Editing a nanobody against ribosomal protein uL29c

The target is the eukaryotic large ribosomal subunit protein uL29c: MALPDIKEVRNLSLAEIQNEIVLIKRQLFDLQFKKATKQNVKTHLFKHTRHRLAQLKFVQHEYQINKLN

The starting nanobody, numbered sequentially along the chain: QVQLQESGGGLVQAGGSLRLSCAASGSISSIDAIGWYRQAPGKQRELVAAIFRDGETDYANSVKGRFTISRDNAANTVYLQMNSLKPEDTAVYYCNVGLLGRDFDFEFYWGQGTQVTVSS

Predicted structure:
Amino acid sequence: MALPDIKEVRNLSLAEIQNEIVLIKRQLFDLQFKKATKQNVKTHLFKHTRHRLAQLKFVQHEYQINKLN
Amino acid sequence: QVQLQESGGGLVQAGGSLRLSCAASGSISSIDAIGWYRQAPGKQRELVAAIFRDGETDYANSVKGRFTISRDNAANTVYLQMNSLKPEDTAVYYCNVGLLGRDFDFEFYWGQGTQVTVSS
């Protein structure tokens, strides 16, 4: 999983962002579970997936800010 | 819980420079996303610049090439270097941080804002 550019996230609709967040959170929980049960987990995959979640949540947050204005 | 304090705002002539600072009560090395936003009177609050844990940056088109976001973990501070300032940069500037929680939910925190006024 390559580190995506935040510009890719900015092209998504809010609905698409919400769907991606659900998928990414499932991936993070799965990686965390594998680590806790001593399965092989590549550390850069966790970091990359977490970074993607940060991008998605940041752009989602912008939609919420614009709504309150 | 993160508390944020912005500083460095003020009055400056067009073409001048300012450096905004955002000091955090917790370690900024643990923060996943940090943004500077601005709001001019009668306008929507807009993103100016963002920096992520891994160093990825993002800038509004209106400030690209003029503004630089950076962080200094030793000073526990995020900076916005603003060069070649224009009257349209006049706004209240806000620091915003996001942290990933235990359940992978983000929590966002805002500073109080600092006024930047650029005179022609």

All structures and outcomes here are computed predictions, and none has been checked by experiment.

The first mutant is F104Y/F108L, both in CDR3. F104 lies against target K25, L28, F29, Q32 and F46, and F108 against target K57, F58 and H61. It ranks lower than the starting design, which remains the reference. No reliable complex emerges, so the cost could come from either the added hydroxyl or the lost ring.

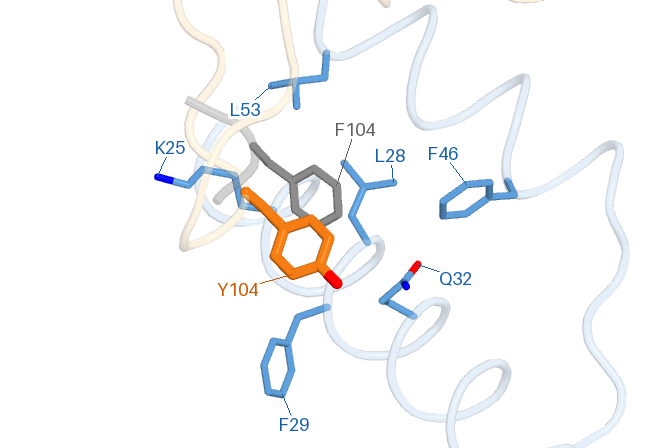
F104Y, with the old side chain in gray, the new one in orange and target residues, including L28, F29 and F46, in blue. The close-ups each come from a single predicted structure, whose polar contacts are dashed; a bond that most other predictions lack is treated as absent in the text.

D58E/F104W pairs a CDR2 edit with another ring at 104. D58 touches target I6 and forms a salt bridge with target R10, while F104 sits by target L28, F29 and F46. Predicted affinity is higher, and this becomes the reference. E58 keeps the bridge and also lies along R10, W104 stays on those three hydrophobic residues, and binder Y37 gains a hydrogen bond to target E62. The longer acid or the broader ring could be responsible.

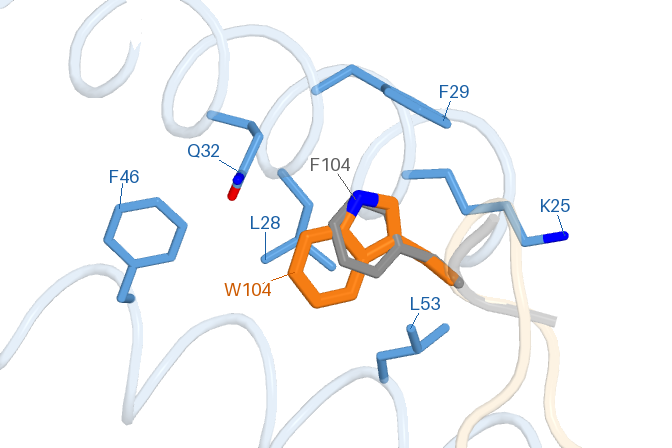
F104W beside target L28, F29 and F46.

Next is G35T/F106I. G35 in CDR1 only grazes target F58, and F106 in CDR3 rests on target L53, A54 and K57. The mutant underperforms badly in silico and cannot be placed with confidence. A branched threonine may crowd the space that glycine leaves, but the edits are not separated here.

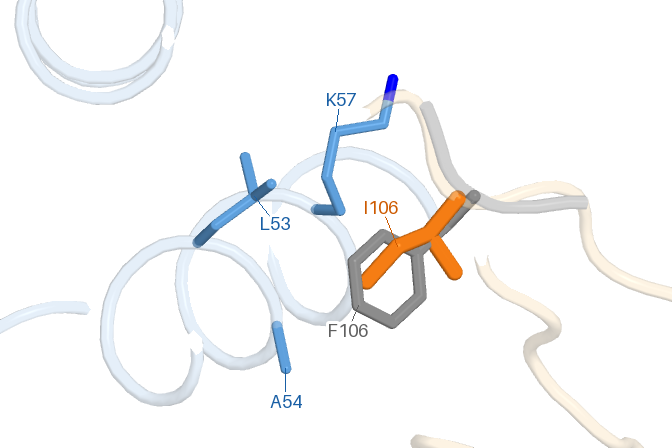
F106I with target L53, A54 and K57.

D54L replaces a CDR2 aspartate that, in the reference, just brushes target L3, K47 and H51. It is a better predicted binder and is carried forward. Leucine makes fuller contact with all three. That may help, as may removing a negative charge close to the binder's own E56.

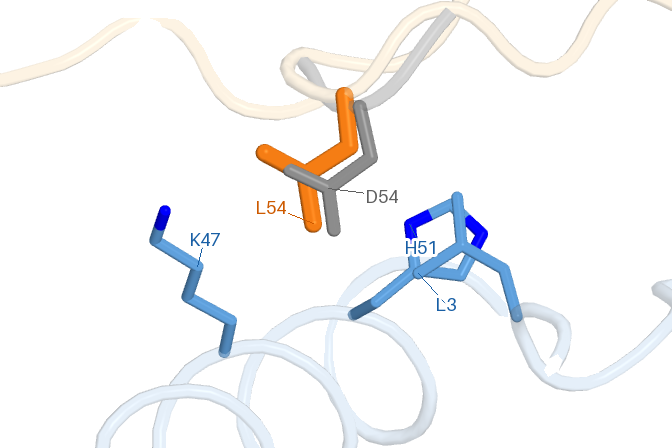
D54L near target L3, K47 and H51.

In E56Q/F108L, the CDR2 glutamate hydrogen-bonds to target H51, Q55 and the I6 backbone, though it sits near the like-charged target D5. F108 covers target K57, F58 and H61. The mutant ranks far lower, with no dependable binding mode. An amide would ease the repulsion but might upset the hydrogen bonds. F108L has now featured in two losses, although never alone.

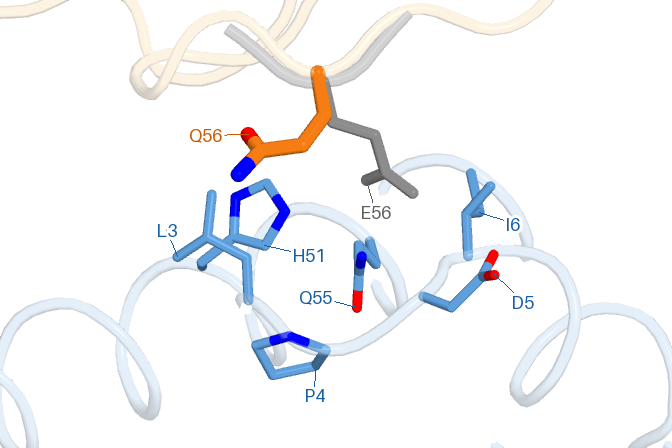
E56Q laid onto the earlier design's pose, with target D5, I6, H51 and Q55.

L100I changes the branching of a CDR3 residue that leans on target R50. Predicted affinity is about the same, and leucine stays. Isoleucine still reaches R50, while binder S30 and R53 lose their contacts with it and binder F106 leaves target L53. Those losses evidently count for little here.

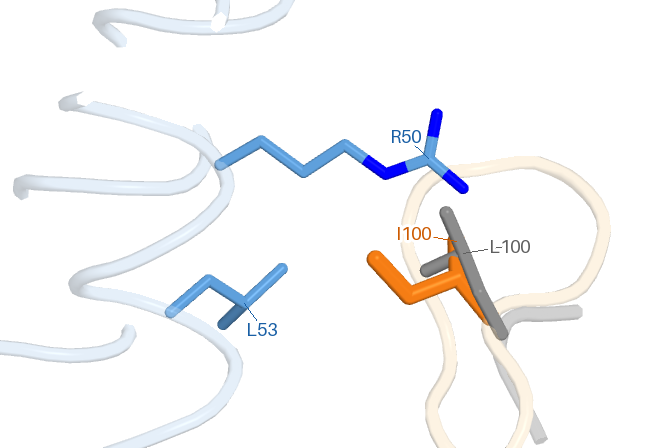
L100I next to target R50 and L53.

G35S/F108Y adds hydroxyls where G35 skims target F58 and F108 meets target K57, F58 and H61. It is predicted to bind more weakly. S35 now reaches F58, and Y108 hydrogen-bonds to the K57 backbone, but its ring leaves F58 and binder N96 loses its hydrogen bond to H61. The new polar contact may not repay that disruption.

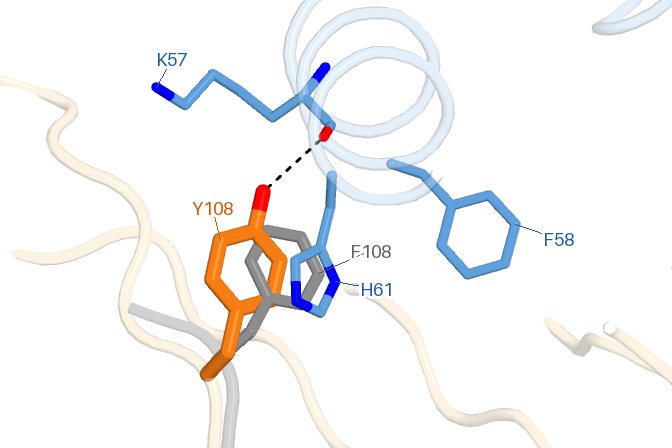
F108Y with target K57, F58 and H61.

With S30G/F52Y, the edits fall on a CDR1 serine that hydrogen-bonds to target R50 and a CDR2 ring nestled among target I6, H51, A54, Q55 and F58. This is a much poorer predicted binder, and its placement is uncertain. The L100I mutant lost the S30 bond at little cost, so suspicion falls on fitting a hydroxyl into the F52 pocket, though glycine could also loosen CDR1.

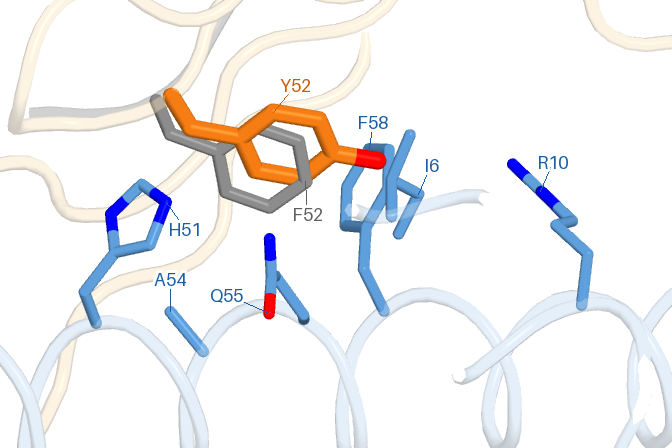
F52Y among target I6, H51, A54, Q55 and F58.

F52Q/L54Y edits the same ring along with the leucine lying on target L3, K47 and H51. Predicted affinity is far lower. Y54 keeps the leucine's partners, but Q52 holds on to I6 alone, and binder E56 loses its bond to the I6 backbone. An underfilled pocket is the likelier explanation.

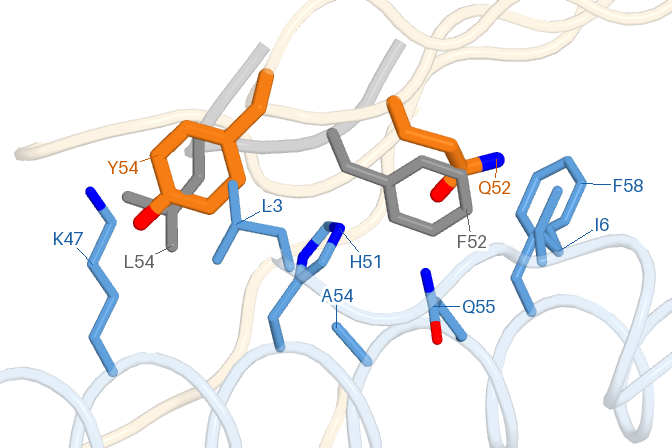
F52Q and L54Y with target L3, I6, K47, H51 and F58.

L54S/F106I shrinks both the leucine by target L3, K47 and H51 and the ring on target L53, A54 and K57. It outperforms the reference in silico and takes its place. S54 hydrogen-bonds to H51, I106 keeps the ring's partners, and binder D105 gains a salt bridge to K57. Either edit may carry the gain. Hydrophobic bulk is apparently optional at 54, and the tolerance of I106 points to G35T in the earlier loss.

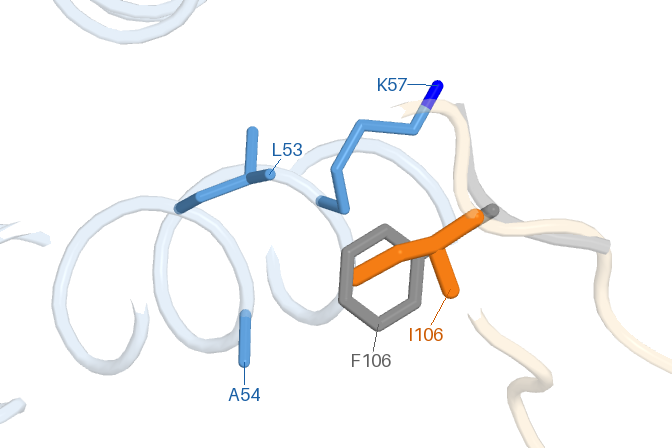
F106I against target L53, A54 and K57.

S54L/L100I exchanges the serine bonded to target H51 and a leucine that now hardly reaches target R50. The mutant ranks lower. L54 recovers its old contacts but cannot make the hydrogen bond, and I100 moves onto target L53 and A54 as binder I106 comes off them. The lost bond or competition between the isoleucines could explain it.

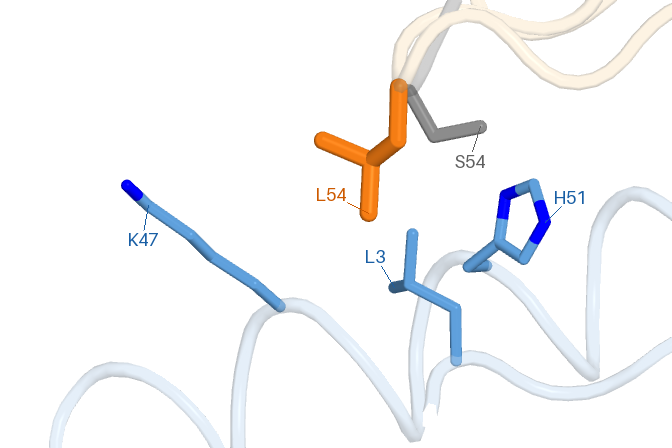
S54L with target L3, K47 and H51.

F52V, on its own, replaces the ring between target I6, H51, A54, Q55 and F58. It is predicted to bind far more weakly, and no convincing complex forms in the model. Valine is hydrophobic but probably too short to span this pocket.

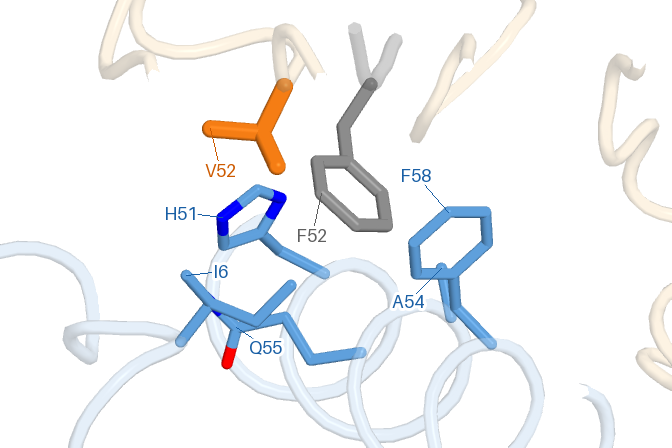
F52V amid target I6, H51, A54, Q55 and F58.

I106K puts a charged residue where isoleucine touches target L53, A54 and K57. Predicted affinity is much lower, and the model settles on no trustworthy arrangement. Lysine likely suits neither the nonpolar patch nor the positive charge of K57, whereas phenylalanine and isoleucine are both accommodated.

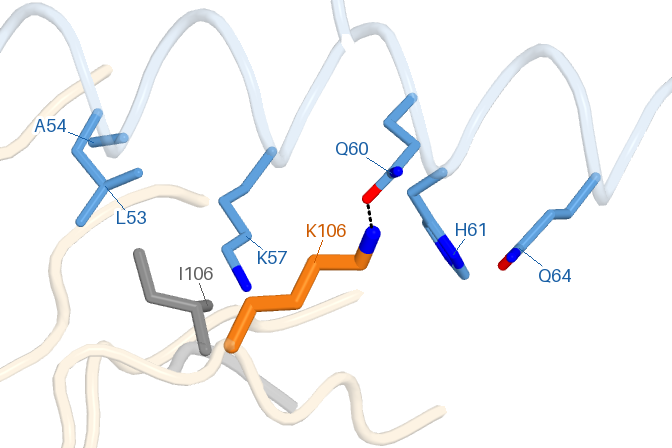
I106K near target L53, A54 and K57.

F52L tries a larger aliphatic residue in place of the ring contacting target I6, H51, A54, Q55 and F58. It ranks far lower. Leucine retains H51 and Q55 but misses the nonpolar I6, A54 and F58. The pocket seems to need the length and flat face of phenylalanine.

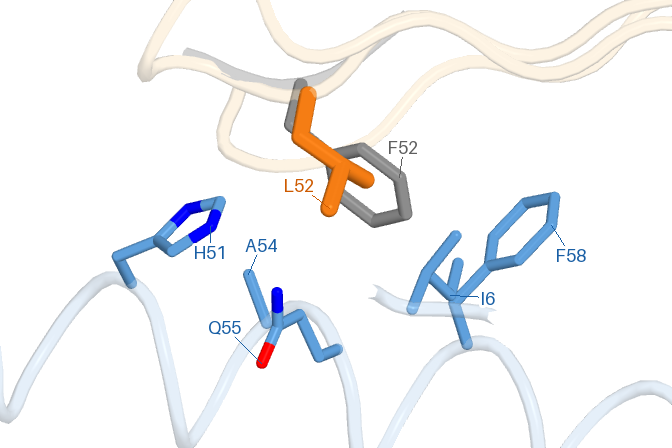
F52L with target I6, H51, A54, Q55 and F58.

N96H alters an asparagine at the base of CDR3 that hydrogen-bonds to target H61. The mutant underperforms by a wide margin in silico. H96 keeps a hydrogen bond and adds packing against H61, and binder Y37 gains contacts with target F58 and E62, so the contacts do not explain the drop.

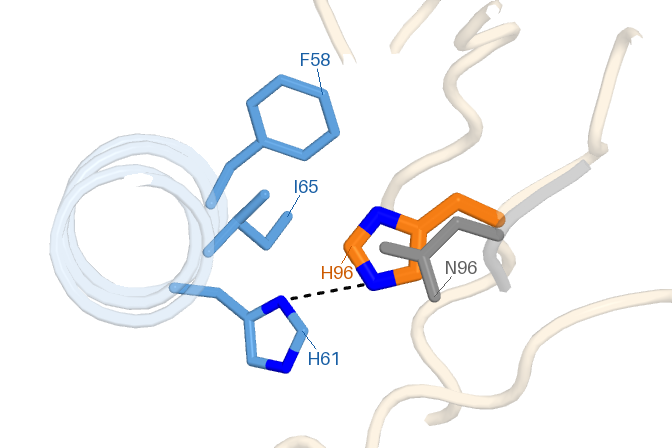
N96H beside target F58, H61 and I65.

In D32G/W104Y, D32 of CDR1 forms a salt bridge with target R50, and W104 now lies on target L28, Q32 and F46, hydrogen-bonding to Q32. It is a far poorer predicted binder, without a credible docked structure. Losing the bridge, the indole or both could be the cause.

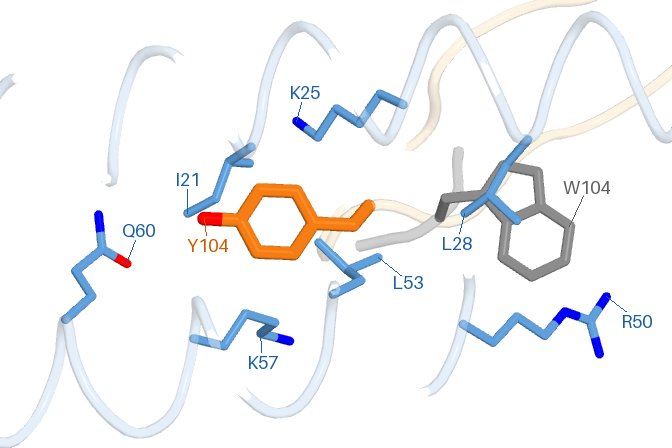
W104Y with target K25, L28, R50 and L53.

G35A adds a methyl group to the glycine at the edge of target F58. The ranking is essentially unchanged, and glycine is kept. Alanine does contact F58, which suggests room for a methyl but little reward for it.

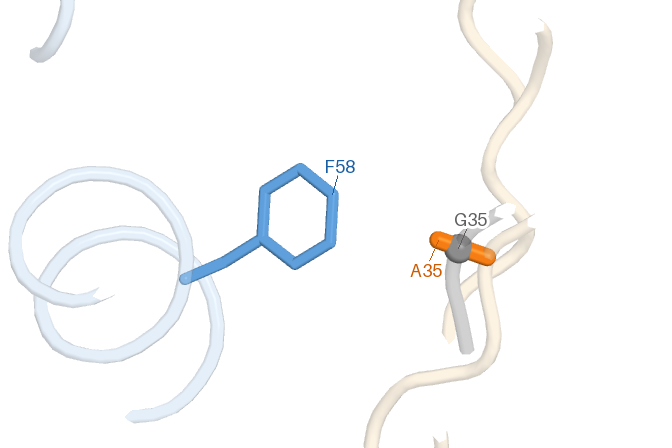
G35A next to target F58.

The best design is the L54S/F106I mutant. It carries D54S/D58E/F104W/F106I relative to the start, ranks far higher and has a confidently predicted interface: QVQLQESGGGLVQAGGSLRLSCAASGSISSIDAIGWYRQAPGKQRELVAAIFRSGETEYANSVKGRFTISRDNAANTVYLQMNSLKPEDTAVYYCNVGLLGRDWDIEFYWGQGTQVTVSS

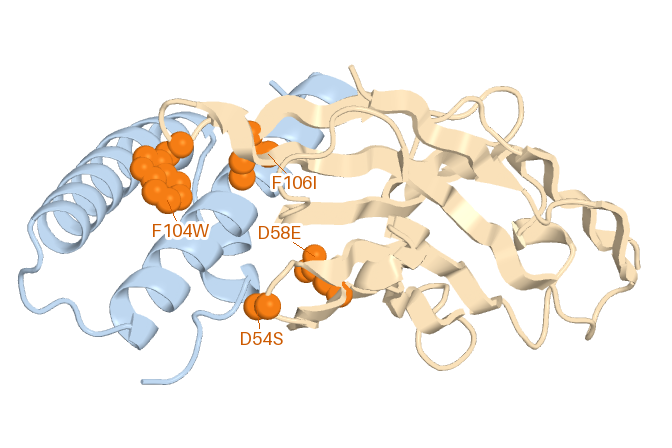
The final complex, with the target in pale blue, the binder in pale orange and side chains that differ from the start as orange spheres.

For this largely helical target, the predictions favor hydrophobic anchors bordered by well-placed polar groups. The clearest requirement is phenylalanine at binder 52, between target I6, H51, A54, Q55 and F58. Position 106 should be nonpolar over target L53, A54 and K57. Tryptophan at 104, by target L28 and F46, and phenylalanine at 108, by target F58 and H61, also look preferred, though both were only edited in pairs.

Among the polar positions, the predictions favor asparagine at binder 96 for target H61 and an uncharged residue at 54, with serine bonding to target H51 in the best design. That design also sets binder D32 against target R50, binder E58 against target R10 and binder D105 against target K25 and K57, while binder E56 bonds to target I6, H51 and Q55. None of these acids was tested in isolation.

The predictions argue against smaller residues at binder 52, lysine at 106 and histidine at 96. More tentatively, they disfavor tyrosine at 52, 104 or 108, leucine at 108 and anything larger than alanine at 35.